# Side-chain swaps in a minibinder against RaiA

The target was the ribosome-associated translation inhibitor RaiA from Planctomycetota.

Target sequence: MQVEITCRHGSVSDSLRDYITTKSEKLLTYFERVTAIQITIDQGENQNRVEILVDAEHKHNFVAHAEGDEVKPNFQSALSKMEQQIKKYKQKIQDHRRDLPMNEIAENGLAEAEAEEEAESESD

Starting binder: SNYTRRERLQMQIAIHENLIRRVEKVMRKAAARGASERFMGKLRRMHASFIAWLRYYQRALAA

All structures and binding effects here were computed rather than measured, and reflect how a structure prediction model judged each interface.

## Design 1: Arg33→Trp and Phe39→Asn

Binder Arg33, on helix 1, formed a salt bridge with target Glu117 and touched Glu120, while binder Phe39, on helix 2, rested against target Ala113 and Glu116. The computed binding call for swapping them to Trp and Asn was a loss. The binder could not be placed reliably. Losing either the charge pair or the aromatic packing may have been responsible.

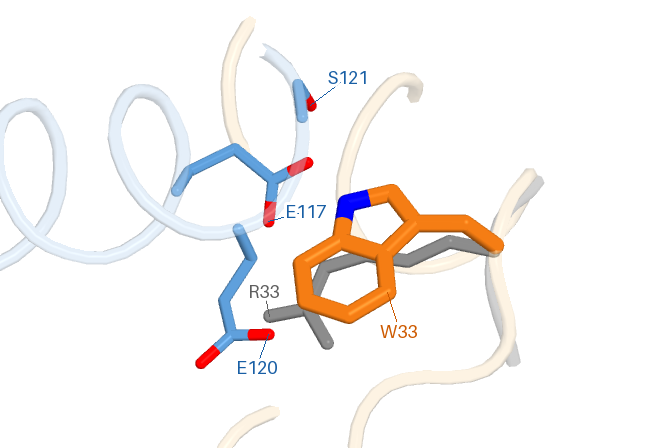
Arg33→Trp overlaid on the earlier pose near target Glu117, Glu120 and Ser121, with the old side chain gray, the new one orange and target residues blue. Throughout, dashed lines are the polar contacts of just the one model drawn; a bond that most other predictions lack is treated as absent in the text.

## Design 2: Ala30→Ser

Ala30, on binder helix 1, only grazed target Glu117. Relative to the current lead, Ala30→Ser was predicted to be neutral for binding. The new hydroxyl hydrogen-bonded to Glu117, perhaps gaining little over the bonds both groups could make with water.

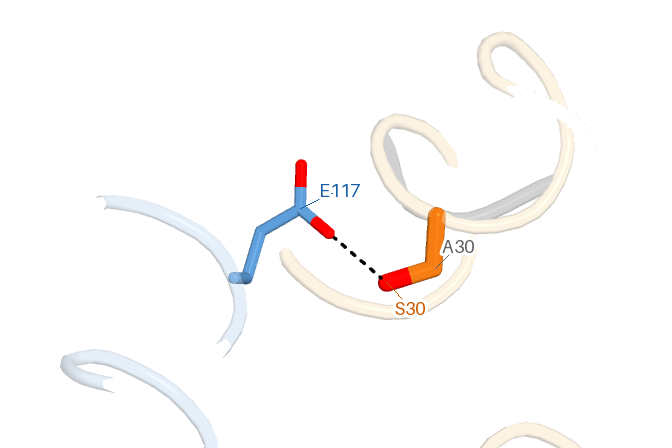
Ala30→Ser beside target Glu117, with the old binder overlaid on the new pose.

## Design 3: Asn18→Asp

Binder Asn18, on helix 1, had no consistent target partner. For Asn18→Asp, the consequence was that predicted binding held. Asp18 met target Ile93 in a shifted pose, where binder Tyr3 reached target His96 and binder Met11 reached target Lys92. Contacts with target Asp99 and Met102 were lost, possibly cancelling those gains.

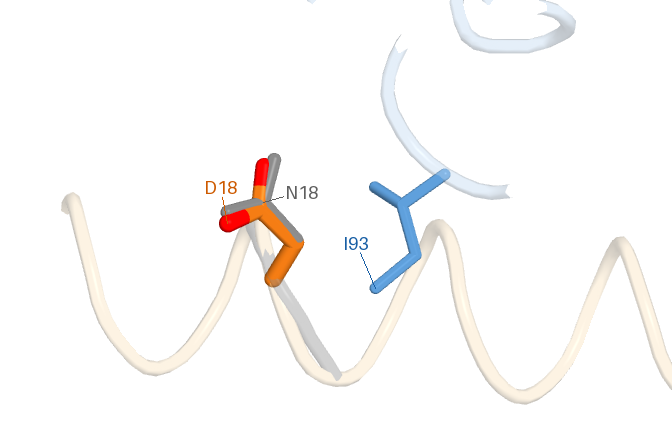
Asn18→Asp beside target Ile93, overlaid in the new pose.

## Design 4: Met11→Ile

Met11, on binder helix 1, made no lasting contact with the target. The predicted binding call for Met11→Ile was no change. The branched side chain lay against target Lys92 and His96, and the pose shifted, bringing binder Tyr3, Gln10 and Ile13 to target His96, His60 and His58, respectively. Binder Gln12 and Tyr57 lost interactions with target Asp99, suggesting an even trade.

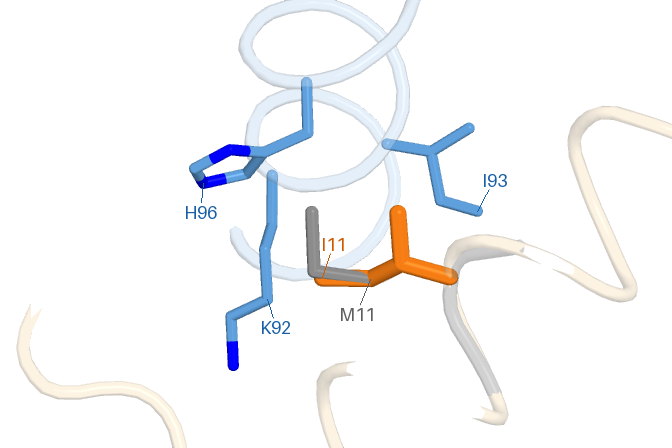
Met11→Ile near target Lys92, Ile93 and His96, overlaid in the new pose.

## Design 5: Asn2→Gln and Met11→Ile

Neither Asn2, in the binder's opening loop, nor Met11 engaged the target consistently. Together, the swaps were expected to leave binding about level with the current lead. No dependable placement emerged, so contacts could not explain the result.

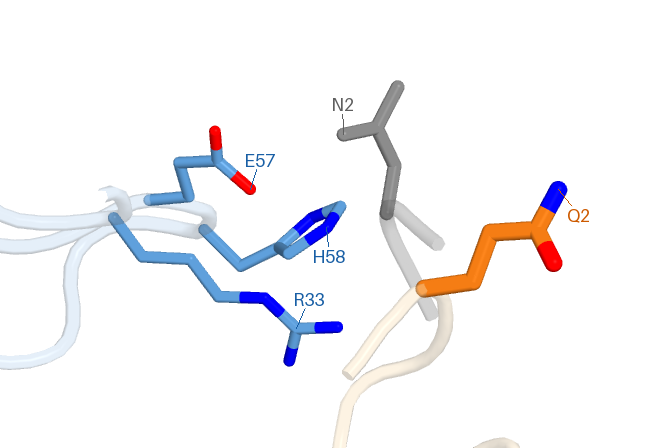
Asn2→Gln overlaid on the earlier pose, with target Arg33, Glu57 and His58.

## Design 6: Lys29→Ser and Ala30→Leu

On binder helix 1, Lys29 leaned against target Glu117, which Ala30 only brushed. With Ser and Leu in their places, modelled binding worsened. The binder's position was uncertain. Removing a positive charge beside the glutamate or crowding it with leucine could have hurt, but neither swap was tried alone.

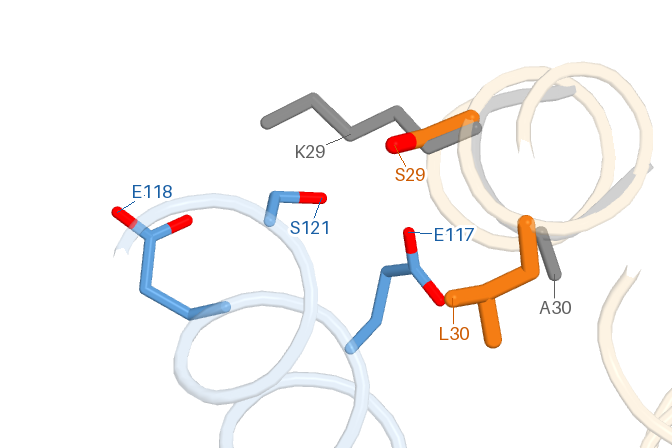
Lys29→Ser and Ala30→Leu overlaid on the earlier pose near target Glu117, Glu118 and Ser121.

## Design 7: Met46→Leu

Met46, on binder helix 2, lightly touched target Gly109, Leu110 and Ala113. The computed call for Met46→Leu was a loss of binding. New contacts could not be assigned reliably. Flexible, unbranched methionine may have fitted against the target helix in a way that leucine could not.

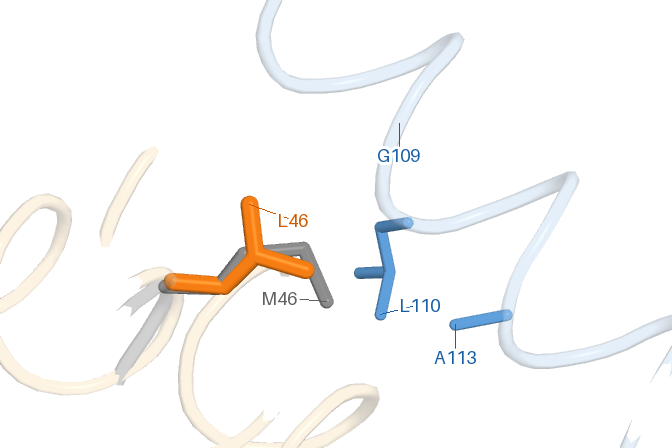
Met46→Leu overlaid on the earlier pose near target Gly109, Leu110 and Ala113.

## Design 8: Val23→Phe

Binder Val23, on helix 1, sat against target Leu110. Relative to the current lead, Val23→Phe was predicted to be detrimental to binding. The complex had no well-defined arrangement. The ring was probably too large for a hydrophobic contact that valine already filled.

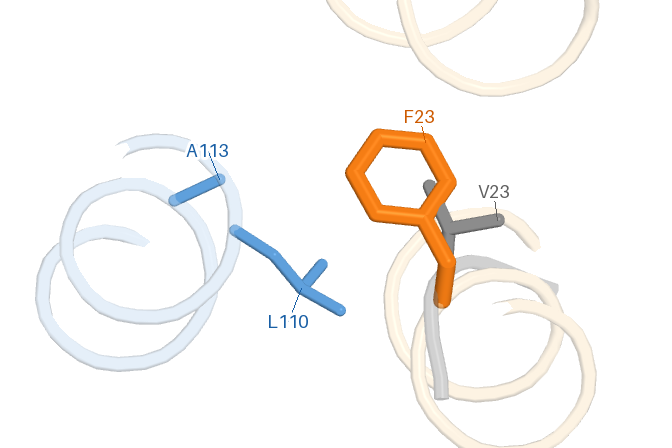
Val23→Phe overlaid on the earlier pose near target Leu110 and Ala113.

## Design 9: Arg22→Lys

Arg22, on binder helix 1, formed salt bridges with target Glu107 and Glu114 and lay along Leu110. When it became lysine, predicted binding held. In a different pose, Lys22 kept the Leu110 contact but neither bridge. A long, positive side chain may have mattered more than those exact pairings.

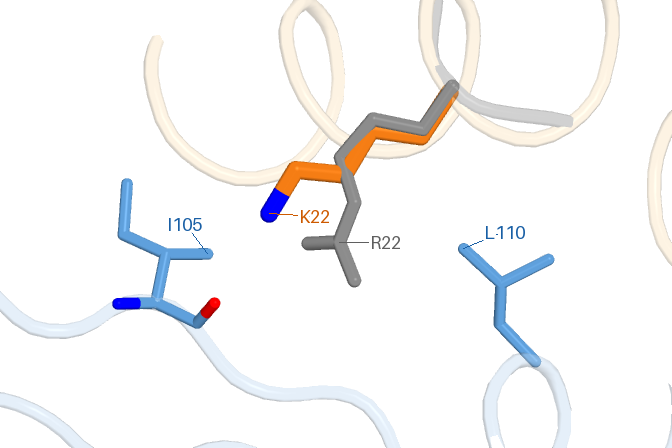
Arg22→Lys near target Ile105 and Leu110, overlaid in the new pose.

## Design 10: Thr4→Ser and Tyr57→Asn

Binder Thr4, in the opening loop, had no regular partner, whereas Tyr57, on helix 2, touched and hydrogen-bonded to target Asp99. The modelled binding call for the pair was no change. Neither new residue held a target contact, suggesting that the Asp99 interaction was dispensable. The starting binder remained the current lead.

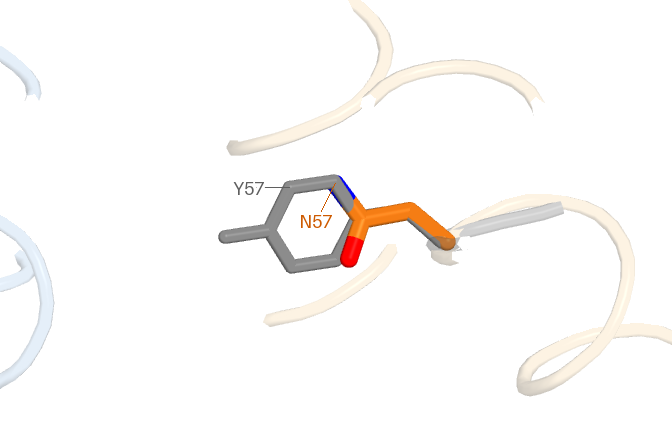
Tyr57→Asn overlaid in the new pose, with no target residue close enough to draw.

## Design 11: Met11→Ile and Arg21→Glu

Binder Met11 and Arg21, both on helix 1, lacked stable target contacts. Relative to the current lead, swapping them to Ile and Glu was predicted to be beneficial for binding, and both swaps were carried forward.

Ile11 met target Lys92 and His96, and Glu21 met target Arg33. The pose shifted, placing binder Tyr3 against target His96 and binder Ala14 against target Tyr89, at the expense of contacts with target Asp99. Since Met11→Ile alone had been neutral, Arg21→Glu made the difference, at least alongside Ile11. It plausibly relieved repulsion from the target's arginine.

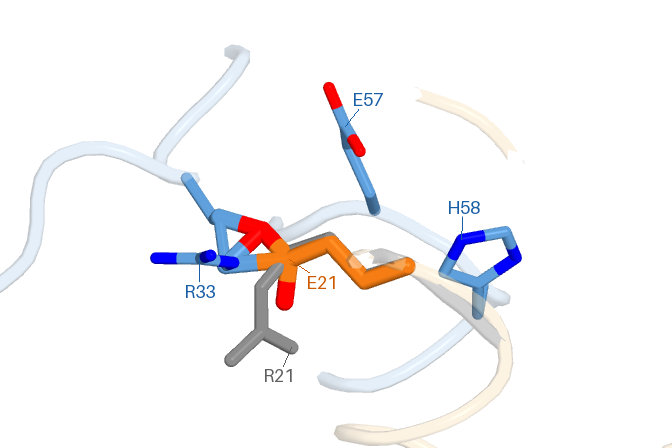
Arg21→Glu near target Arg33, Glu57 and His58, overlaid in the new pose.

## Design 12: Arg22→His

In the current lead, binder Arg22 still bridged target Glu107 and Glu114 and touched Leu110, although it lay near the like-charged target Arg97. The consequence of Arg22→His was weaker predicted binding. No trustworthy pose was found. Shorter and mostly uncharged, histidine probably lacked what arginine and lysine offered this acidic stretch.

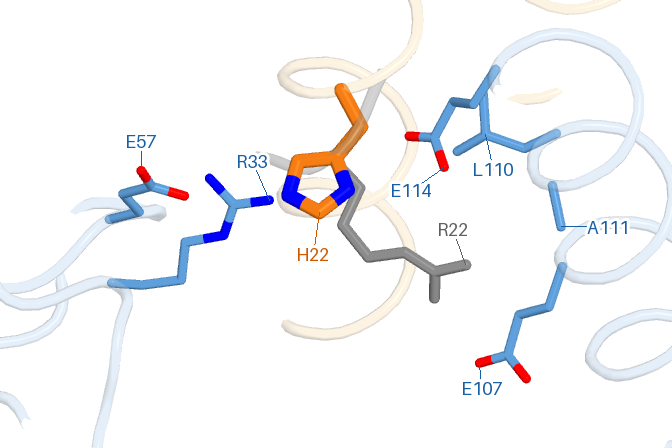
Arg22→His with target residues including Glu107, Leu110 and Glu114.

## Design 13: Glu21→Leu

Binder Glu21 rested against target Arg33. The computed binding call for Glu21→Leu was no change, and Glu21 was retained. Leucine touched the same arginine, though binder Glu17 lost its hydrogen bond to target Tyr89 and binder Leu19 left target Ala106. This tolerance suggested that removing arginine from position 21 had mattered more than adding a negative charge.

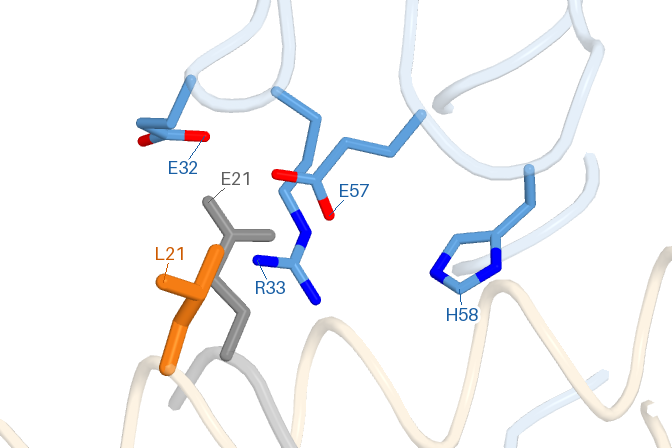
Glu21→Leu with target Glu32, Arg33, Glu57 and His58.

## Design 14: Glu17→Lys

Glu17, on binder helix 1, hydrogen-bonded to target Tyr89. Compared with the current lead, Glu17→Lys was expected to harm binding. The binder's placement was unresolved. Lysine cannot accept a hydrogen bond as glutamate does, and its charge may have been unwelcome near target Lys59.

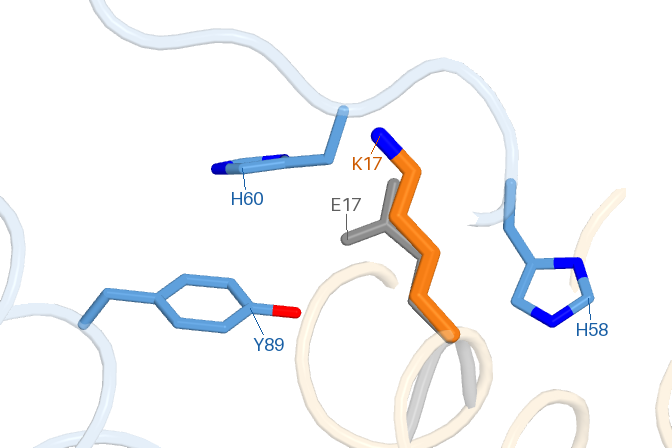
Glu17→Lys overlaid on the earlier pose near target His58, His60 and Tyr89.

## Design 15: Arg22→Gln and Arg33→Glu

Binder Arg22 paired with target Glu107 and Glu114, and binder Arg33 with target Glu117. With Gln and Glu replacing them, predicted binding worsened greatly. No reliable contacts could be read. Neutralizing one charge and reversing another probably undermined attraction to the glutamate-rich target helix, though each swap's share was unknown.

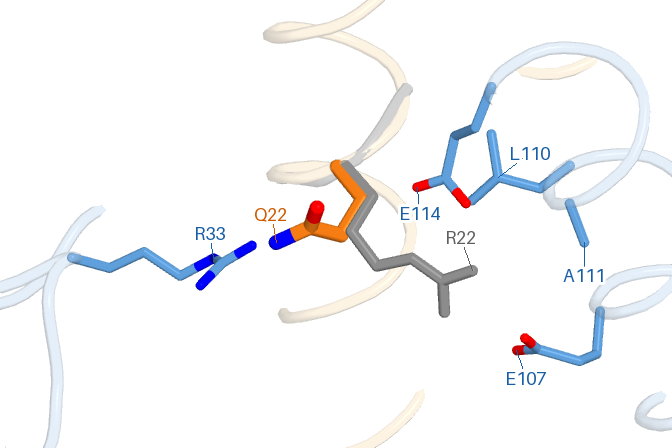
Arg22→Gln overlaid on the earlier pose, with target residues including Glu107, Leu110 and Glu114.

## Design 16: Leu19→Phe

Leu19, on binder helix 1, nestled against target Ala106 and Leu110. The predicted binding call for Leu19→Phe was a loss. The ring kept both partners and added target Arg97 and Glu107, but binder Ile20 lost target His58 and binder Glu21 lost target Arg33. The extra bulk may have pried these neighbors away from the target's loops.

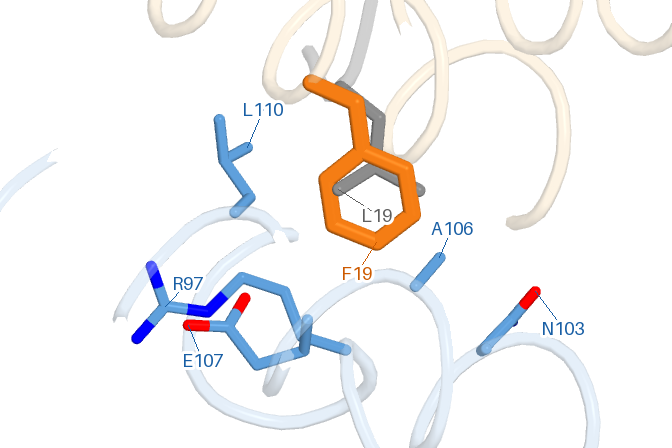
Leu19→Phe with target Arg97, Asn103, Ala106, Glu107 and Leu110.

## Design 17: Asn18→Asp

In the current lead, binder Asn18 touched target Ile93. On this background, Asn18→Asp was predicted to be strongly beneficial for binding, and it was carried forward with Ile11 and Glu21.

Asp18 stayed against Ile93. Binder Glu17 gained packing and a backbone hydrogen bond with target Lys59, plus a hydrogen bond to the backbone of target His60, while binder Glu21 left target Arg33. The added negative charge may have drawn the helix toward the Lys59 loop. The same swap had been neutral in the starting binder, so its benefit apparently depended on one or both of the earlier changes.

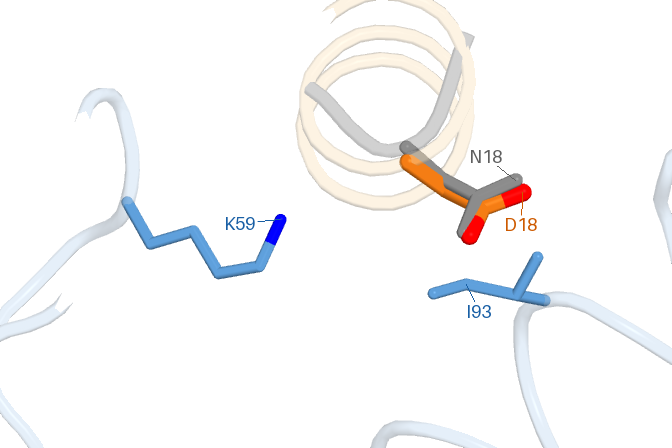
Asn18→Asp with target Lys59 and Ile93.

## Design 18: Leu19→Gln and Glu24→Arg

On binder helix 1, Leu19 contacted target Ala106 and Leu110, and Glu24 hydrogen-bonded to target His58 while lying near the like-charged target Glu57. The consequence of the two swaps was a steep fall in predicted binding, and neither was kept. In a different pose, Gln19 touched and hydrogen-bonded to target Asn108 and Ala106, the latter through its backbone, while Arg24 found no lasting partner. Losing the hydrophobic Leu110 contact, the His58 bond or both could explain the fall.

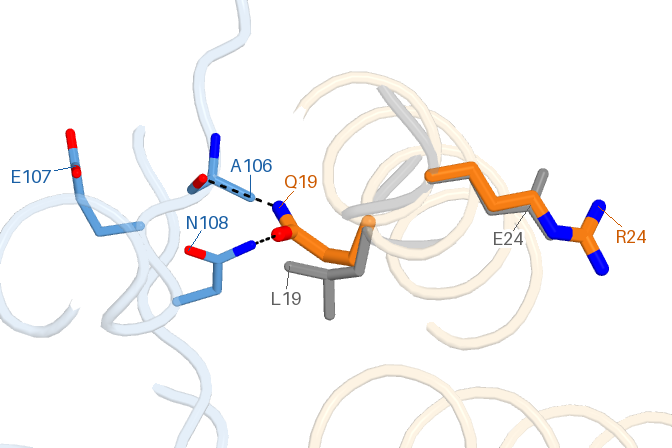
Leu19→Gln and Glu24→Arg overlaid in the new pose, with target Ala106, Glu107 and Asn108.

## Met11→Ile, Asn18→Asp and Arg21→Glu together

Design 17 was the best overall, with a confidently modelled interface and far better predicted binding than the starting binder.

Its sequence: SNYTRRERLQIQIAIHEDLIERVEKVMRKAAARGASERFMGKLRRMHASFIAWLRYYQRALAA

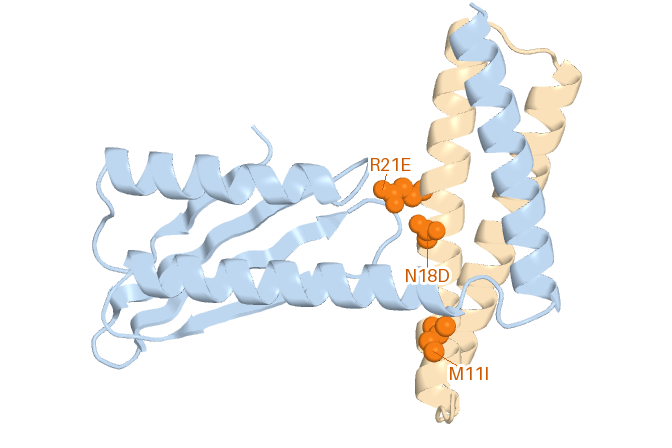
The whole final complex, with the target pale blue, the binder pale orange and the side chains changed from the start as orange spheres.

The predictions favored a binder whose first helix matched two differently charged parts of RaiA. Toward the acidic target helix, they favored long, positive side chains: binder Arg22 paired with target Glu107 and Glu114, and binder Arg33 with target Glu117. Toward the target's Lys59 loop, Tyr89 and Ile93, they favored acidic binder Glu17 and Asp18, with arginine removed from position 21. In the best design, binder Glu21 formed a salt bridge with target Lys59, binder Glu24 hydrogen-bonded to target His58, and binder Lys25 and Arg28 paired with target Glu32.

Around target Ala106 and Leu110, the predictions favored keeping the moderately sized hydrophobic binder residues Leu19, Val23 and Met46. Binder Ile11 and Tyr3 covered target His96, though those contacts alone brought no predicted gain, and hydrogen bonds from binder positions 30 and 57 seemed to count for little.

The predictions argued against phenylalanine at binder position 19 or 23, leucine at 46, lysine at 17 and histidine at 22. Paired swaps also cautioned, less specifically, against giving up binder Glu24, Lys29, Arg33 or Phe39, or making position 19 polar. Overall, they favored matched charge and snug side-chain size over simply adding contacts.